The starting design is an antibody Fv with no well-defined position on its target, a nonstructural protein from an unclassified member of the Microviridae. All structures here are computed, and whether binding rises or falls is a prediction that no experiment has checked.

Target: MILSVYSIRDCKSGFLRPSVDINDLVAIRAFSHAVVNSPDVLSSYCKDFDLYQIATFDDETGEISPIFPPAHIISGPDAFRQLAGSGGDV

Starting design: VH: QVQLVQSGAEVKKPGSSVKVSCKASGGTFSKSAFSWVRQAPGQGLEWMGGIMVSTSWANYAQKFQGRVTITADESTSTAYMELSSLRSEDTAVYYCARRQSPSESGNNRWVWGQGTMVTVSS VL: QSVLTQPPSVSGAPGQRVTISCTGGNSKDVNLHMVHWYQQLPGAAPKLLIYGSDGRPSGVPDRFSGSQSGTSASLAITGLQADDEADYYCQSPLSKRKGQFFGGGTQLTVL

Residues are numbered sequentially along each chain. Antibody residues are marked heavy or light, and the rest belong to the target. Each trial modifies the incumbent, the best design so far.

What does light H33Q do in CDR-L1, where the histidine has no dependable contacts? Predicted binding is weaker. Glutamine keeps the position polar, and the antibody remains unsettled.

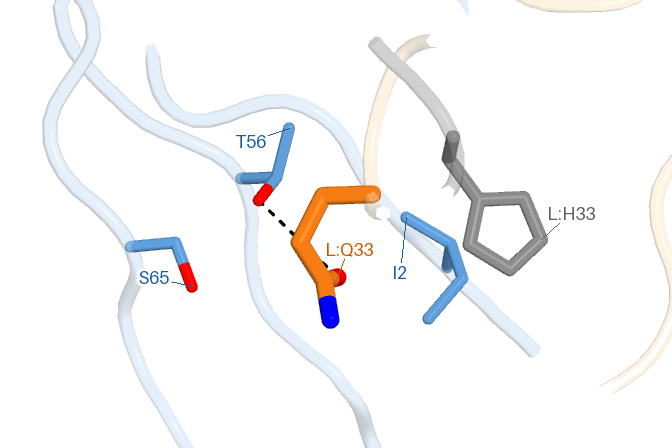
Light H33Q near target I2, T56 and S65, with the old side chain gray, the new one orange and target residues blue, as in all close-ups. Only one of the repeated predictions is pictured each time, with dashes for its possible hydrogen bonds; a bond that most other predictions lack is treated as absent in the text.

How about heavy R99W + light K28Y + light H33F + light G99L, which put greasier side chains at CDR positions with no known partners? The result is weaker predicted binding. The added hydrophobic surface brings no clear pose.

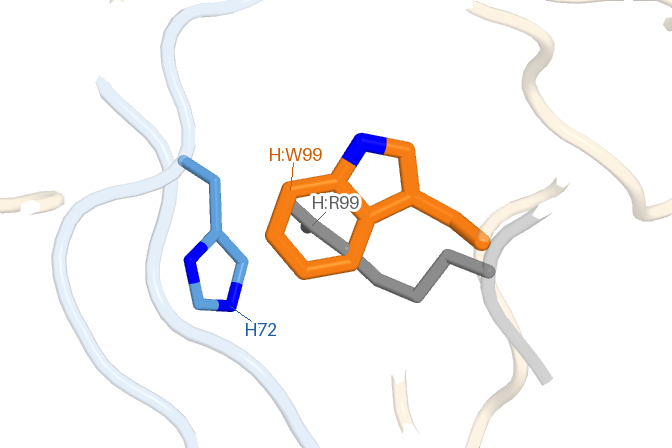
Heavy R99W near target H72, with the old binder laid onto the new pose.

What comes of heavy A33M+S54A+R99E+N108P, spread over all three heavy CDRs of the still unplaced antibody? Binding is predicted to weaken. No reliable interface forms, so contacts cannot explain why.

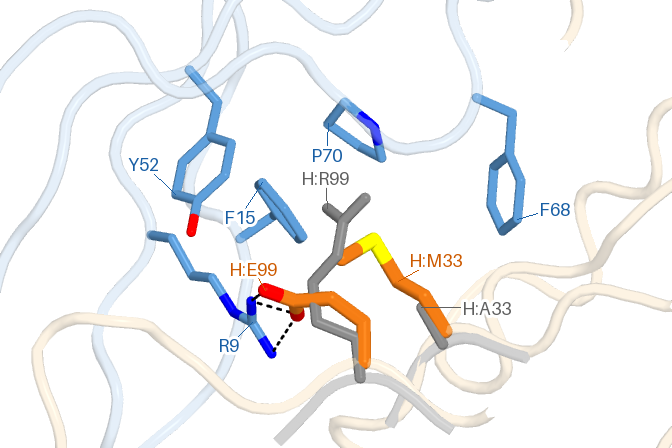
Heavy R99E and A33M near target R9, F15, Y52, F68 and P70, with the old binder laid onto the new pose.

Suppose two small residues without established contacts grow, through heavy G50E in CDR-H2 + light S95F in CDR-L3? Predicted binding is weaker and the pose stays uncertain, so the starting design remains the incumbent.

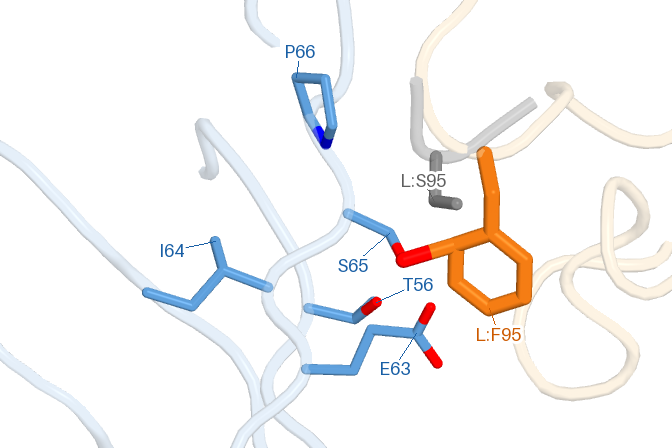
Light S95F near target T56 and E63 to P66.

What happens with heavy S54V+T55N+W57E in CDR-H2 + light H33Q, none of whose original residues has a defined partner? Predicted binding is stronger, and this becomes the incumbent. A pose emerges: heavy V54 rests against R9, heavy N55 grazes R9 and F15, heavy E57 lies against F68, and light Q33 meets I2. Light H33Q did not help alone, so the CDR-H2 substitutions probably matter, though none can be singled out.

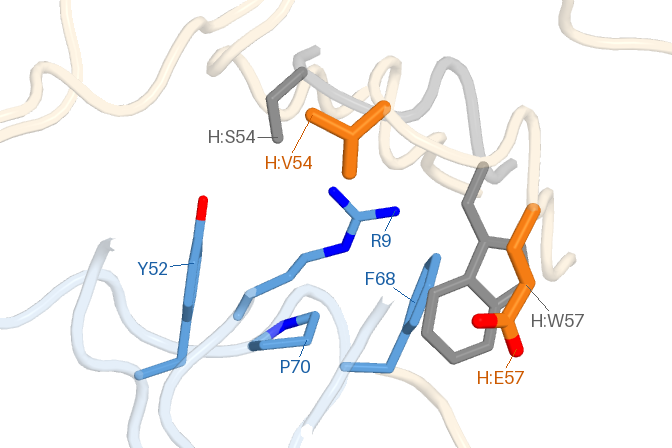
Heavy W57E and S54V near target R9, Y52, F68 and P70.

Light N31 now hydrogen-bonds to T56, and light S95 to S65. What follows from light N31Q+S95F? Predicted binding is far weaker, and the pose dissolves. Phenylalanine lacks serine's hydroxyl and glutamine reaches farther than asparagine, so either could disrupt the polar fit to these target strands.

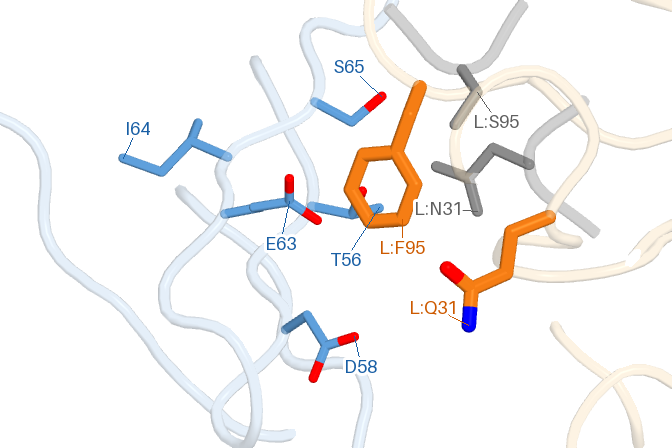
Light S95F and N31Q near target T56, D58 and E63 to S65.

Light K98, in CDR-L3, lies against P66 and F68. How does light K98P fare? It weakens predicted binding. Proline only brushes those residues, perhaps because it lacks the reach of lysine's long hydrocarbon stem.

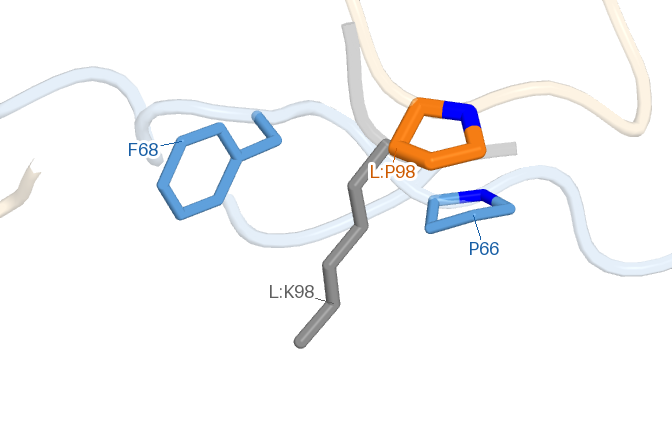
Light K98P beside target P66 and F68.

In CDR-H1, heavy A33 presses on P69 in the target's loop. What does removing its methyl group with heavy A33G do? Predicted binding strengthens, giving a new incumbent. Glycine scarcely touches P69, but heavy K31 gains a backbone hydrogen bond to Y52 and contact with H72. Heavy M52 shifts from F15 to F68, and heavy S101 loses its hydrogen bond to H72. The extra room may let CDR-H1 settle more favorably.

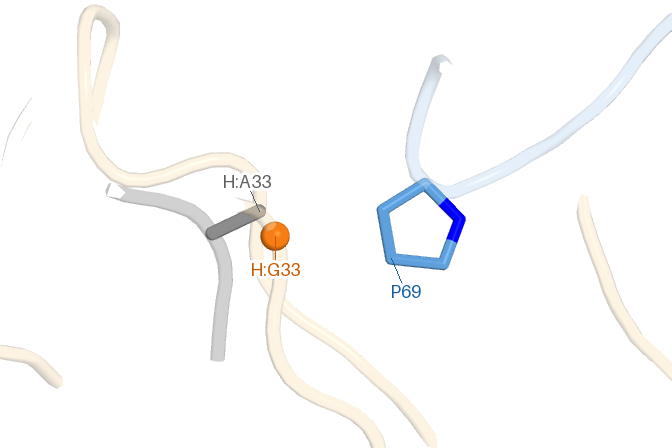
Heavy A33G beside target P69.

And heavy R99Y, where the CDR-H3 arginine sits against A71? Here predicted binding is much weaker. Tyrosine touches both I67 and A71, but hydrogen bonds from heavy S103 to the I73 backbone and from light S95 to S65 disappear, and heavy M52 returns from F68 to F15. The rigid ring may displace both chains.

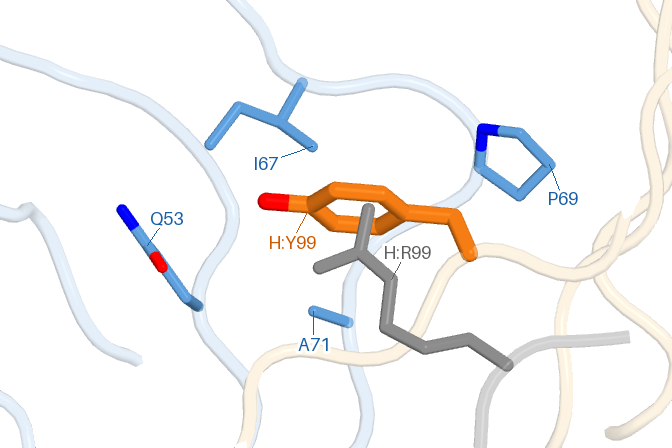
Heavy R99Y near target Q53, I67, P69 and A71.

Heavy M52 contacts Y52, F68 and P70, while heavy S105 has no lasting partner. What is the effect of heavy M52L+S105T? Predicted binding is stronger, and both are carried forward. Leucine sits against F15 and P70, threonine stays unengaged, and heavy S103 loses its bond to I73. A branched side chain may suit this hydrophobic patch, but an indirect contribution from threonine is possible.

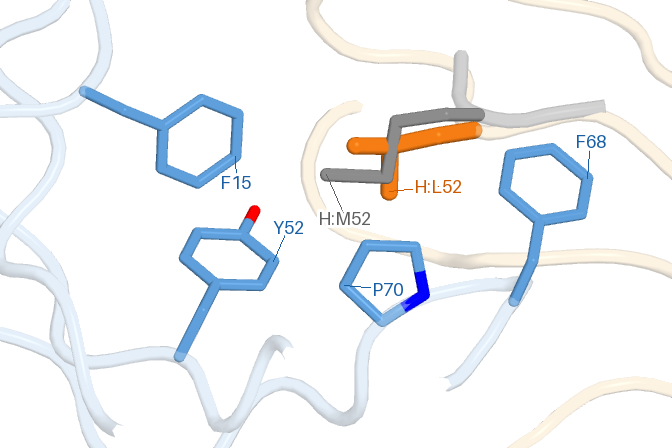
Heavy M52L near target F15, Y52, F68 and P70.

Heavy V54 leans on R9. What does an aromatic ring do there, in heavy V54Y? The design is predicted to bind far more weakly. Tyrosine reaches F15 as well as R9, and light K96 gains a salt bridge to E63. These gains do not explain the decline, though the ring may be too bulky.

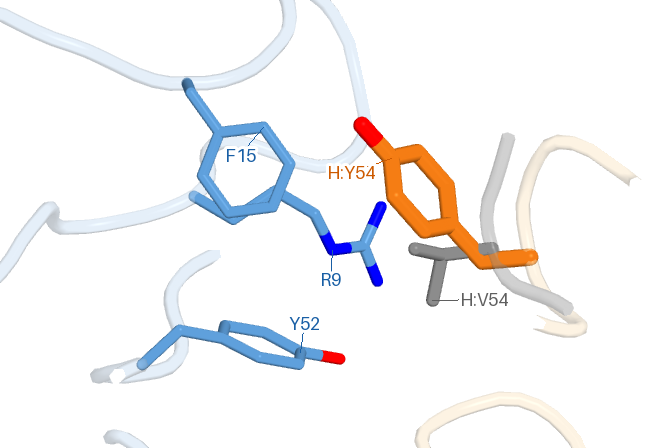
Heavy V54Y near target R9, F15 and Y52.

Heavy F34 grazes P69, heavy G50 grazes F68, heavy P102 rests on I73, and light S95 bonds through its backbone to S65. Where does heavy F34I+G50Y+P102Y + light S95R lead? To weaker predicted binding. Heavy I34 still grazes P69, heavy Y50 covers F68 to P70, and heavy Y102 contacts I28, I73 and I74, with a backbone bond to I73. Light R95 pairs with E63, and heavy S103 bonds to S75 and D78. However, heavy E57 and N59 leave F68, and light N31 loses T56. The new contacts may displace more useful ones.

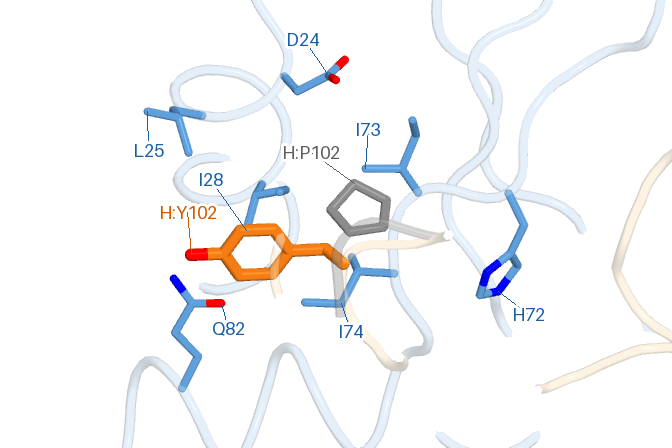
Heavy P102Y near target D24, L25, I28, H72 to I74 and Q82.

What of heavy G33L+S103D, where glycine skims P69 and the CDR-H3 serine lies against I74? Predicted binding is far weaker, with no trustworthy pose left. Leucine could crowd P69, or aspartate could put a charge against hydrophobic I74, and the trial cannot separate these.

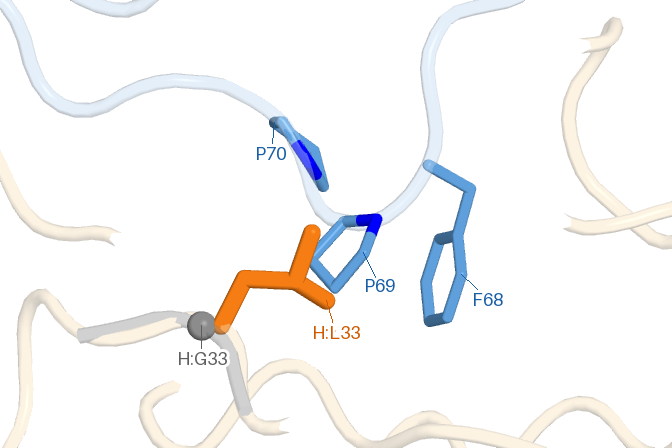
Heavy G33L near target F68, P69 and P70, with the variant laid onto the earlier design's pose.

Light K98 still contacts P66 and F68. How does light K98P behave in the present incumbent? Predicted binding comes out weaker. Proline keeps both contacts this time, so lost reach cannot be the whole explanation. Light K96 gains a salt bridge to E63 and takes over the backbone bond to S65 from light S95, suggesting that proline reshapes CDR-L3.

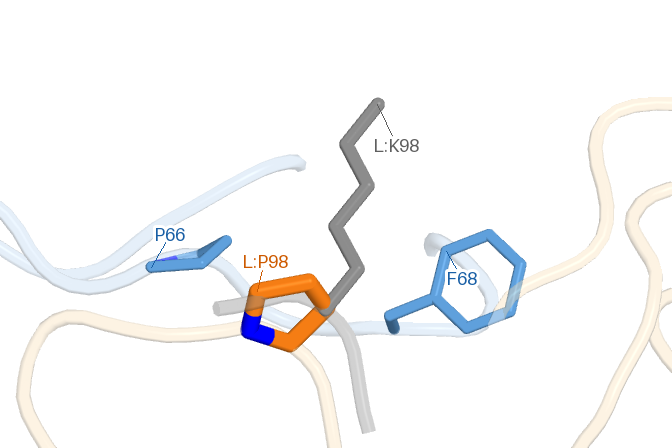
Light K98P beside target P66 and F68.

Heavy R99 rests on A71, and light R97 only skirts P66. What does replacing both, in heavy R99H + light R97G, produce? Weaker binding is predicted. Histidine moves to P69 and bonds to its backbone, glycine still skirts P66, and heavy P102 loses I73. CDR-H3 may have shifted, but either substitution could be responsible.

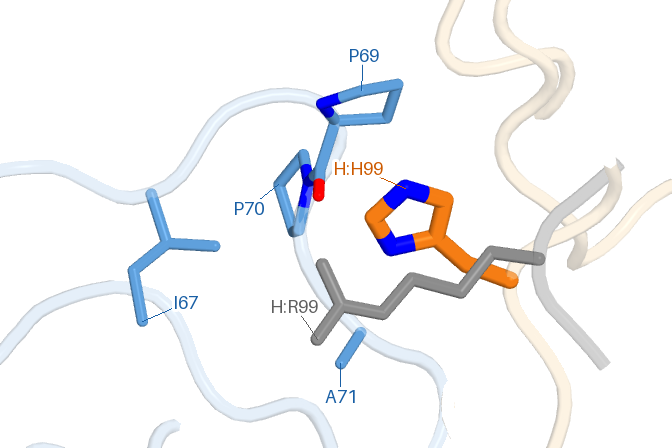
Heavy R99H near target I67 and P69 to A71.

The best design is therefore the incumbent carrying heavy A33G+M52L+S54V+T55N+W57E+S105T + light H33Q. Its predicted binding is far stronger than the start's, with moderate confidence in the modelled interface.

Final design: VH: QVQLVQSGAEVKKPGSSVKVSCKASGGTFSKSGFSWVRQAPGQGLEWMGGILVVNSEANYAQKFQGRVTITADESTSTAYMELSSLRSEDTAVYYCARRQSPSETGNNRWVWGQGTMVTVSS VL: QSVLTQPPSVSGAPGQRVTISCTGGNSKDVNLQMVHWYQQLPGAAPKLLIYGSDGRPSGVPDRFSGSQSGTSASLAITGLQADDEADYYCQSPLSKRKGQFFGGGTQLTVL

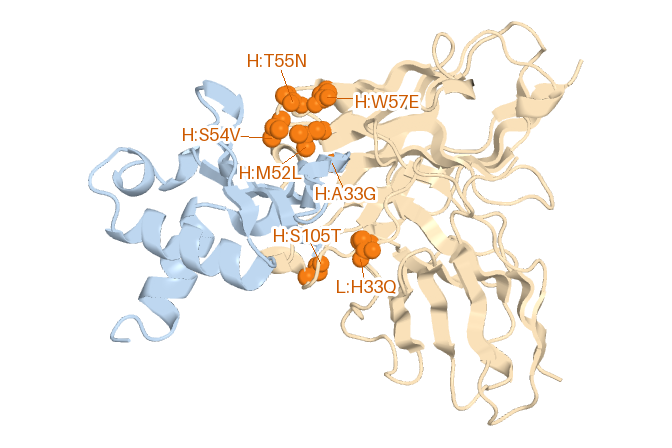
The final complex, with the target pale blue, the binder pale orange and side chains that differ from the start as orange spheres.

So what does this target want? The predictions favor a close fit around its largely hydrophobic stretch from P66 to I74. Heavy E57, heavy N59 and light K98 lie against F68, while light Q100 bonds to its backbone. Heavy R99 meets A71, the compact heavy S101, P102 and S103 follow H72 to I74, and light M34 covers T56 and I67. Glycine is favored at heavy 33 beside P69, with moderately sized aliphatic residues at heavy 52, against F15 and P70, and heavy 54, against R9.

Polar partners complete the modelled interface: heavy K31 forms a salt bridge with D50, and hydrogen bonds join heavy S101 to H72, heavy N108 to D24, light N31 to T56 and light S95 to S65.

The predictions argue against tyrosine at heavy 54 or 99 and proline at light 98. Less certainly, because these were tested only in combinations, they discourage bulk at heavy 33, heavy 50 and light 95. Added contacts often accompany weaker predicted binding here, so judge a substitution by what it does to the whole interface.